# Swapping side chains on a nanobody against a Planococcaceae protein

The surface this nanobody covers is a stretch of beta strand, the loop that follows it and the start of a helix, mixing aromatic, aliphatic and positively charged side chains. It belongs to a cytosolic protein from Planococcaceae, possibly a single domain of that protein.

Target sequence: MKLINWSYAKRYNIKATFDEFPHVVVLFRQIGGYYFIYSMKGLTPEHVPGRREYVQMEYLLNKELGQLDAYLRRKSR

Starting nanobody: DVQLVESGGGLVQAGGSLGLSCAASGTISSNNVMGWYRQAPGKQREMVATSLSDGDTEYADSAKGRFTISRDNAKNTVYLQMNSLKPEDTAVYYCNYIEFREGRGLKSYWGQGTQVTVSS

The predicted pose of the binder on its target:
């Protein structure tokens, strides 16, 4: 999985796209110094990301934005 | 788990209006999207409108200007007001609930569907 692009959205949230889900816009929010997925736009019932892809998306964005250490040390919520 | 109950479907003349509702019950997460999808005979299920718990919304092009999604977070209920209905809006309308679970993936729940039939 590759991060294709990302940009800031309202209130410093982030929208990103990934090569394995090119029509899905993944929305990230920052809490505690790292980003996590809070929504997705353009999901279809046939192409829903599984747990592995979901965690890969979070990993890749936090790596891109220099927050990977914080993300890897996160406590479960 | 989450249970979804849709209501409000029916038969209506072209140009008319219908309101749909969907109540979610069970363990409701703070990070969720509720919305409406539809499936006409012989077609794939398609998005109509979605609402995030923070009030952000998305509409299919076919719904813009005619349909309005709203939600009541206190009741965990989402509504779809459909105006200026056309025969091509005829479909089974499904409520959808998606929760986003940090580091654990997403989980999607579907209602049983409610029939909307628009006659010319």
């Amino acid at each position: 999985m590759k991060l294709i692009n990302w940009s800031y959205a309202k209130r410093y949230n982030i929208k990103a796209t990934f090569d394995e889900f090119p029509h899905v816009v993944v929305l990230f929010r920052q809490i505690g110094g790292y980003y996590f997925i809070y929504s997705m736009k353009g999901l279809t019932p046939e192409h829903v990301p599984g747990r592995r892809e979901y965690v890969q998306m979070e990993y890749l964005l936090n790596k891109e934005l220099g927050q990977l250490d914080a993300y890897l040390r996160r406590k479960s919520r | 788990d989450v249970q979804l109950v849709e209501s409000g479907g029916g038969l209506v003349q072209a140009g008319g209006s219908l309101g749909l509702s969907c109540a979610a019950s069970g363990t409701i997460s703070s990070n969720n999207v509720m919305g409406w999808y539809r499936q006409a005979p012989g077609k794939q299920r398609e998005m109509v409108a979605t609402s995030l718990s923070d009030g952000d919304t998305e509409y299919a092009d076919s719904a813009k200007g005619r349909f309005t999604i709203s939600r009541d977070n206190a009741k965990n209920t989402v509504y779809l007001q459909m105006n200026s209905l056309k025969p091509e809006d005829t479909a089974v309308y499904y409520c959808n609930y998606i929760e986003f679970r940090e580091g654990r993936g997403l989980k999607s729940y579907w209602g049983q569907g409610t029939q909307v039939t628009v006659s010319s």

Every structure and every change in binding here is computed, not measured. Residues are numbered sequentially along each chain, without an antibody numbering scheme. Each round makes swaps in the template, the best nanobody so far, which at first is the starting design.

## Round 1: Asn31→Tyr + Phe100→Met

Following these swaps, how does binding compare with the template's?

Result: It is predicted to be far worse.

In the template, CDR3's Phe100 lies along the target's strand from Ile37 to Met40, while CDR1's Asn31 only grazes the target. The variant yields no reliable complex. Losing the ring could matter, but so could the bulk added at 31.

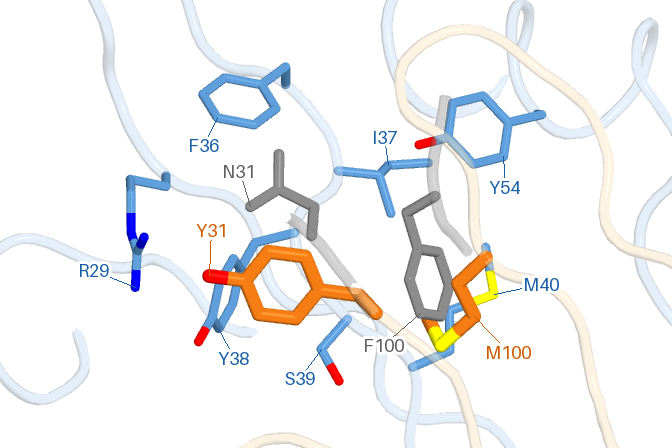
Asn31→Tyr and Phe100→Met near target Arg29, Phe36 to Met40 and Tyr54, with old side chains gray, new ones orange and target residues blue. Each close-up shows one of several predicted models, with close polar atoms joined by dashes; the text follows the consensus of the predictions, so the two can differ.

## Round 2: Ser30→Arg + Leu106→Ala

Does this pair increase binding, decrease it or leave it unchanged?

Result: Predicted binding increases, and this becomes the template.

Position 30 makes no lasting contact either way. In CDR3, Leu106 rests against target Met40, Val48 and Tyr54. Alanine keeps Val48 and adds a backbone-to-backbone hydrogen bond with target Pro49, perhaps because a smaller side chain lets the loop settle closer, though neither swap is tested alone.

Elsewhere, the binder's Asp54 loses its salt bridge to target Arg29, while its Asp56 gains one to target Lys41.

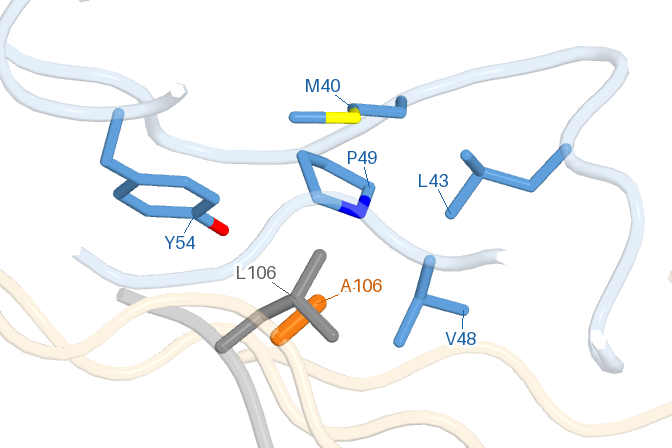
Leu106→Ala beside target Met40, Leu43, Val48, Pro49 and Tyr54.

## Round 3: Ser53→Phe + Ser108→Ile

Imagine the template with only these changes. How would its affinity compare?

Result: Expected affinity is much lower.

Ser53 has no regular partner, but CDR3's Ser108 touches target Pro45 and hydrogen-bonds to its backbone. Isoleucine cannot make that side-chain bond, a possible cost, although no dependable complex emerges to show it.

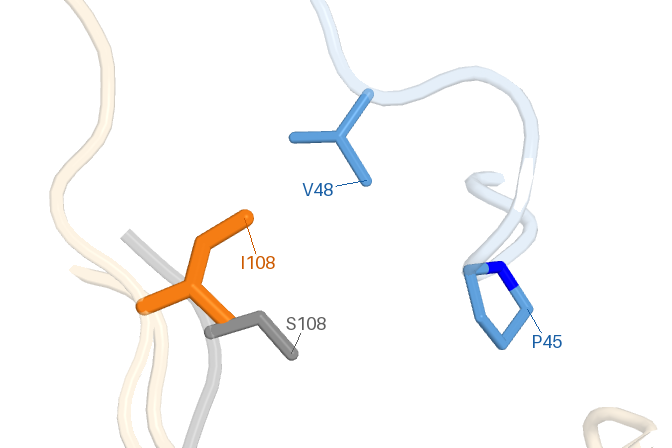
Ser108→Ile beside target Pro45 and Val48.

## Round 4: Gly103→Tyr

Is there any binding benefit from a ring here?

Result: No predicted benefit and no harm, so the template stays.

Gly103 in CDR3 only brushes target Arg51, Tyr54 and Lys75. Tyrosine's contacts are similarly faint, suggesting that there is room for the ring but little for it to grip.

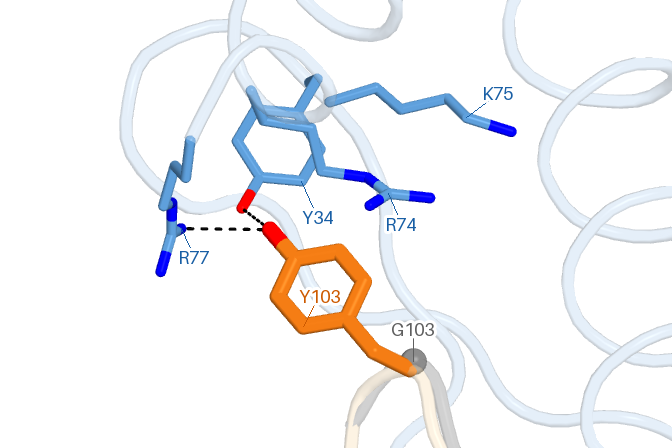
Gly103→Tyr near target Tyr34, Arg74, Lys75 and Arg77.

## Round 5: Gly105→Thr

How does the binder compare with the template after this swap?

Result: It is predicted to bind worse.

Gly105 in CDR3 skims the place where the target's loop meets its helix. Threonine presses against target Arg51 and Tyr54, but the binder's neighboring Ala106 loses its backbone bond to target Pro49. Glycine's small size or flexibility may be worth more than the added contact.

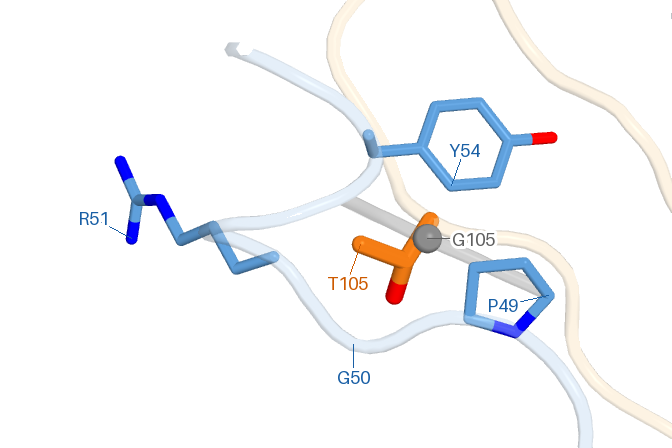
Gly105→Thr beside target Pro49, Gly50, Arg51 and Tyr54.

## Round 6: Asn31→Ile

Is binding increased, decreased or unchanged?

Result: Decreased, according to the prediction.

Both side chains lean on target Tyr38, but with isoleucine present, the binder's Phe100 loses its own contact with that ring. The branched side chain may disturb how the two binder loops share it.

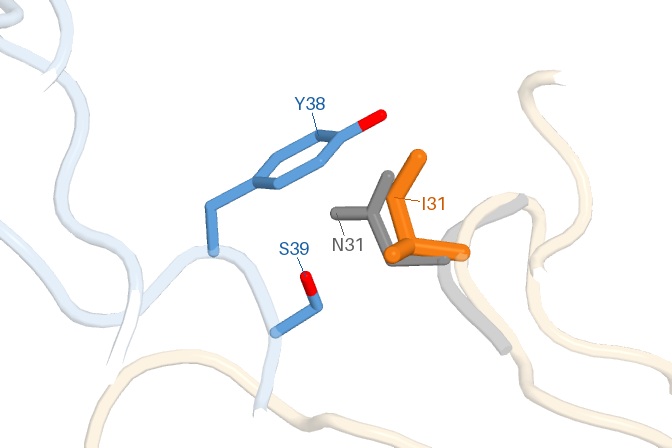
Asn31→Ile beside target Tyr38 and Ser39.

## Round 7: Val33→Tyr + Gly105→Ile

What affinity would a version with these two swaps have?

Result: Much lower predicted affinity than the template.

CDR1's Val33 sits just within reach of target Ser39 and Met40, and Gly105 is near the helix. Both swaps add bulk, and no credible complex forms. Crowding is plausible at either site.

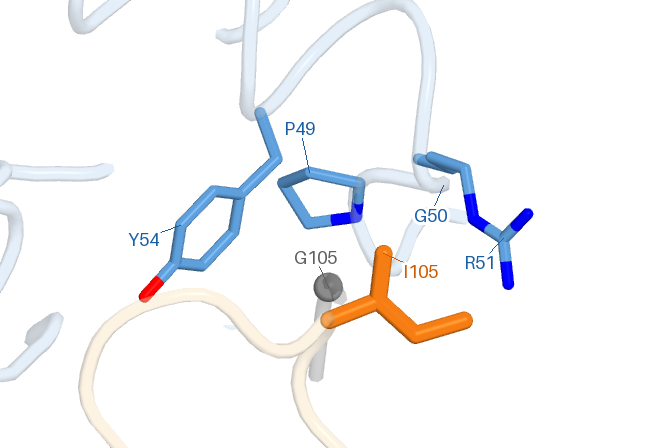
Gly105→Ile beside target Pro49, Gly50, Arg51 and Tyr54.

## Round 8: Arg104→Tyr + Ser108→Met

Does binding gain anything from this pair?

Result: No, it is a large predicted liability.

Tyrosine loses Arg104's faint contact with target Gly50 and Arg51. Met108 reaches target Leu43, Thr44 and Val48 but gives up serine's hydrogen bond to Pro45. The binder's Asn96 and Ile98 also leave that proline, so the long side chain may be displacing its neighbors.

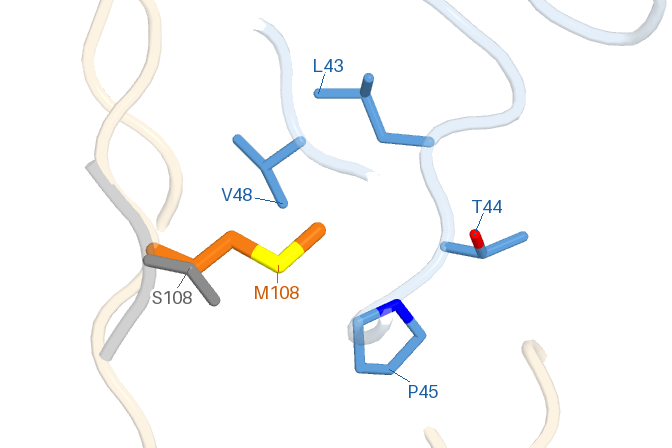
Ser108→Met beside target Leu43, Thr44, Pro45 and Val48.

## Round 9: Asp56→Phe + Phe100→Gln

With these swaps, does the binder do better than the template, worse or about the same?

Result: Modelled binding is worse.

In CDR2, Phe56 still touches target Lys41 but cannot replace aspartate's salt bridge. Gln100 hydrogen-bonds to target Tyr54 and the Met40 backbone, yet loses the ring's packing against Tyr38, Met40 and Leu43. The new bonds apparently fail to cover the combined losses.

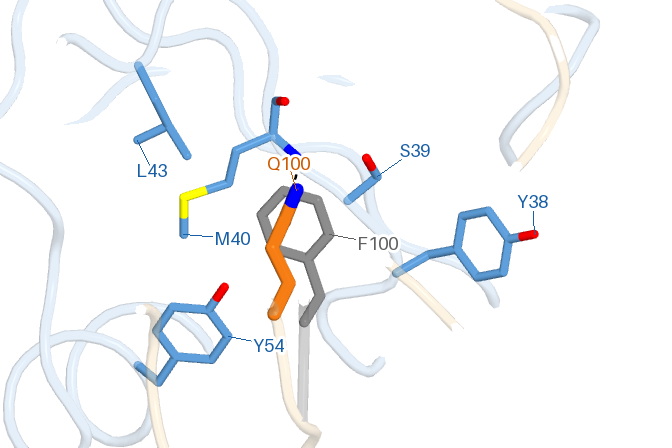
Phe100→Gln among target Tyr38, Ser39, Met40, Leu43 and Tyr54.

## Round 10: Glu58→Gln + Gly105→Leu

Does binding rise, fall or hold steady?

Result: It falls steeply in the prediction.

The binder's Glu58 lies at the fringe of target Lys41, and glutamine removes its charge. Leucine puts a large side chain near the target's helix. No trustworthy complex is available to explain the drop, though it fits the earlier results at 105.

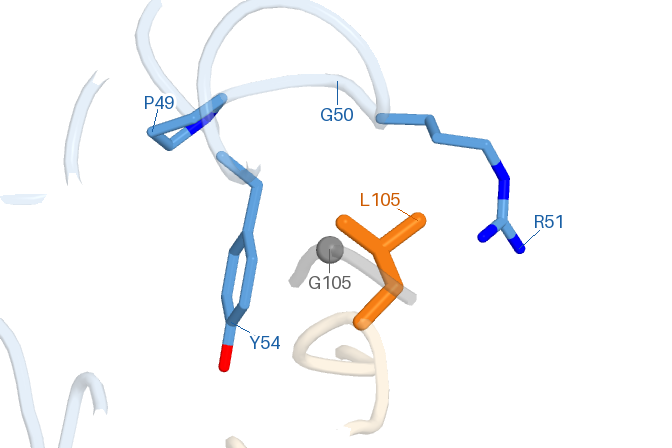
Gly105→Leu beside target Pro49, Gly50, Arg51 and Tyr54.

## Round 11: Asn31→Ile + Ala106→Leu

How would affinity compare if only these two residues differed?

Result: Computed affinity is far lower.

The template's Asn31 meets target Tyr38, and its Ala106 meets Val48 and Pro49. The variant has no convincing placement. Asn31→Ile alone cost less, so restoring leucine appears to add to the damage.

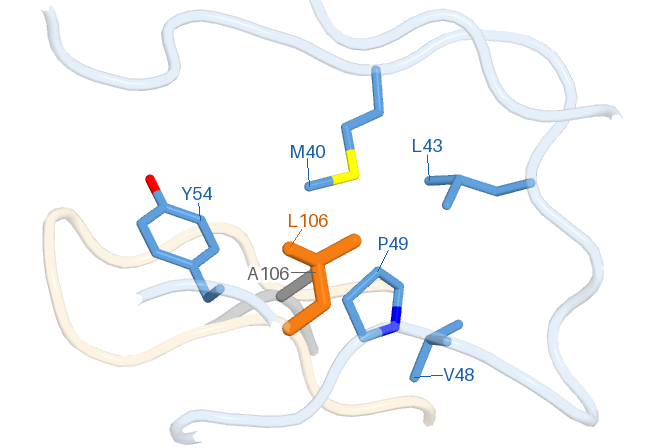
Ala106→Leu beside target Met40, Leu43, Val48, Pro49 and Tyr54.

## Round 12: Ile98→Leu + Arg101→Lys

Is there any benefit from these conservative swaps?

Result: None. They are predicted to be a severe liability.

In CDR3, Ile98 fits against target Leu43 and Pro45, while Arg101 hardly reaches Tyr54. Both swaps preserve chemical character, yet no reliable complex results. Shape may matter, but the contacts leave this unexplained.

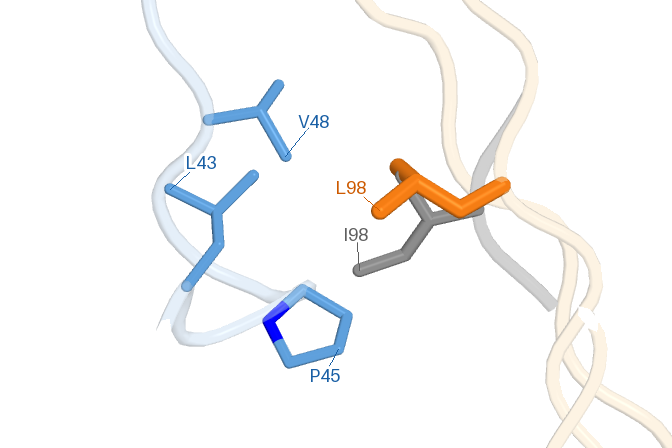
Ile98→Leu beside target Leu43, Pro45 and Val48.

## Round 13: Ile98→Phe + Ala106→Val

How does this variant bind relative to the template?

Result: Worse, as modelled.

Phe98 adds contact with target Val48. Val106 adds Met40 and Tyr54 and keeps the backbone bond to Pro49. However, the binder's Asn96 and Ser108 both lose hold of target Pro45, and its Glu102 comes near the like-charged target Glu58. The extra bulk may shift CDR3 out of position.

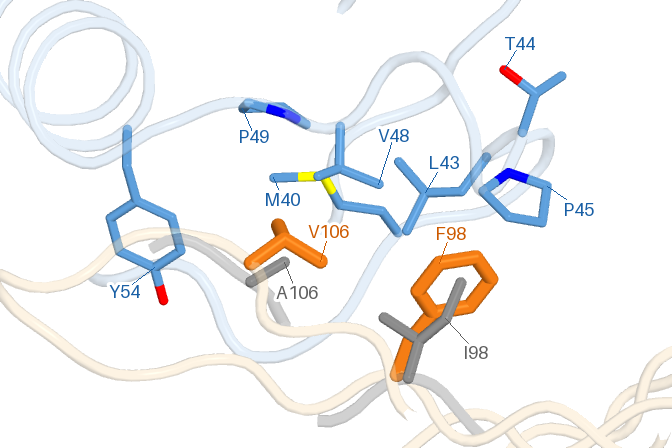
Ile98→Phe and Ala106→Val among target Met40, Leu43 to Pro45, Val48, Pro49 and Tyr54.

## Round 14: Asn32→Leu + Leu52→Asp

Is the effect on binding an increase, a decrease or no change?

Result: A predicted increase, and the pair enters the template.

Position 32 has no consistent target contact before or after. In CDR2, Leu52 merely rests against target Lys41, whereas aspartate forms a salt bridge with it. Matching that charge is the likelier explanation, though Leu32 could contribute indirectly.

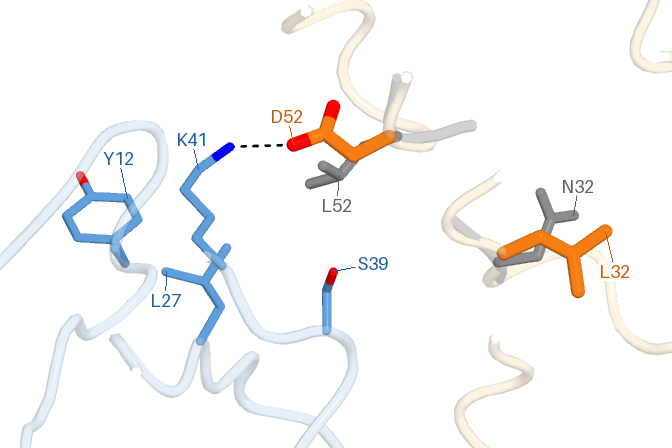
Asn32→Leu and Leu52→Asp with target Tyr12, Leu27, Ser39 and Lys41.

## Round 15: Glu102→Met

Picture the template with just this swap. What happens to affinity?

Result: Predicted affinity is higher, and Met102 is carried forward.

CDR3's Glu102 hydrogen-bonds to target Tyr34 and touches Phe36. Methionine gives up the bond but lies against both Phe36 and Tyr38. A flexible, nonpolar chain probably suits this aromatic patch better than a charge does. The binder's Asp54 also gains a salt bridge to target Lys41.

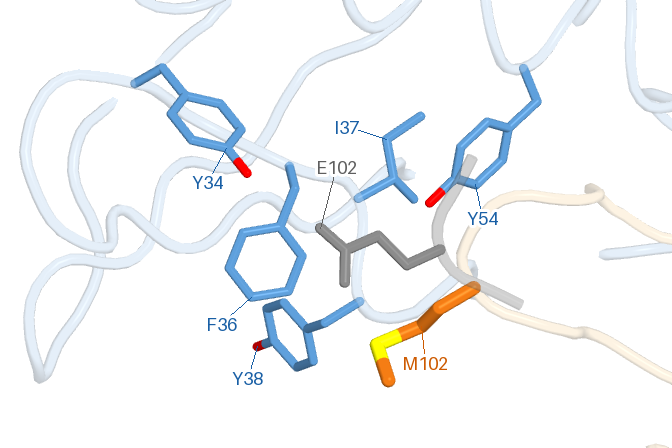
Glu102→Met beside target Tyr34, Phe36, Ile37, Tyr38 and Tyr54.

## Round 16: Gly105→Glu + Ser108→Asn

Do these polar swaps bring any binding benefit?

Result: No, they are a predicted liability.

Glu105 forms a salt bridge with target Arg51, and Asn108 preserves serine's contacts with Pro45. But the binder's Phe100 slips away from target Ile37 and Tyr54, and its Ile98 from Thr44. A side chain at 105 may again disturb the loop, although Asn108 could share the blame.

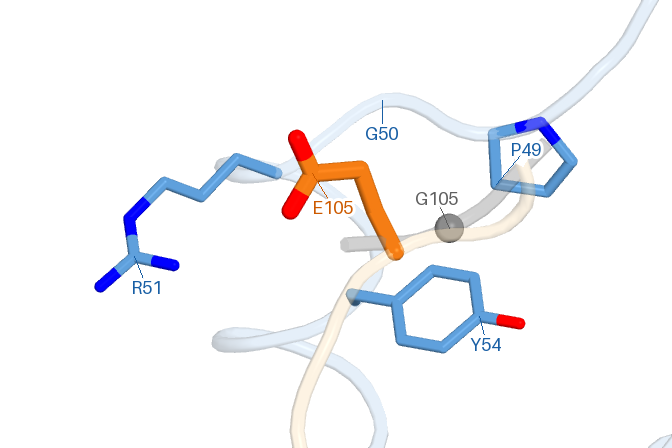
Gly105→Glu beside target Pro49, Gly50, Arg51 and Tyr54.

## The final design

The best design is the template from round 15, carrying Ser30→Arg + Asn32→Leu + Leu52→Asp + Glu102→Met + Leu106→Ala. It is predicted to bind far better than the starting nanobody, with a confidently modelled interface.

Final nanobody: DVQLVESGGGLVQAGGSLGLSCAASGTISRNLVMGWYRQAPGKQREMVATSDSDGDTEYADSAKGRFTISRDNAKNTVYLQMNSLKPEDTAVYYCNYIEFRMGRGAKSYWGQGTQVTVSS

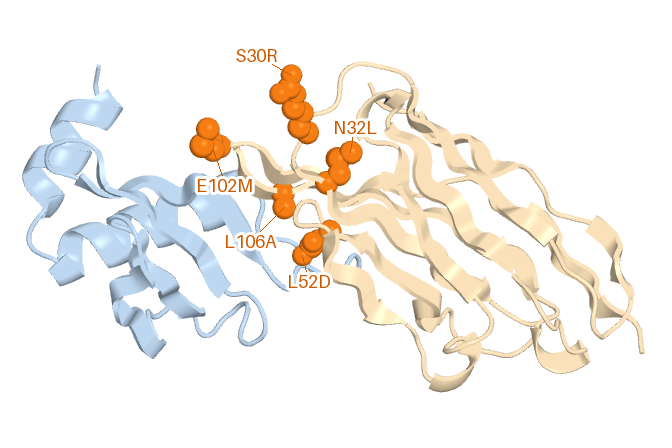
The whole final complex, with the target pale blue, the binder pale orange and side chains that differ from the start as orange spheres.

## What this target wants

The predictions favor nonpolar coverage of the target's strand: an aromatic ring at binder position 100 against target Ile37 to Met40, and methionine at 102 against Phe36 and Tyr38. They also favor acidic CDR2 residues, with aspartates at 52, 54 and 56 all pairing with target Lys41.

Target Pro45 is surrounded by the binder's Tyr37, Asn96, Ile98, Ser108 and Trp110. Isoleucine at 98 and a small hydrogen-bond donor at 108 look safest, though their replacements were only tried in pairs. Glycine at 105 and alanine at 106 are preferred, seemingly because they let the binder's backbone bond to target Pro49.

The predictions argue against bulk at 105 and 106, and against a larger, more hydrophobic residue at 31. Around these positions, a new contact tends to come at the expense of one the binder already has.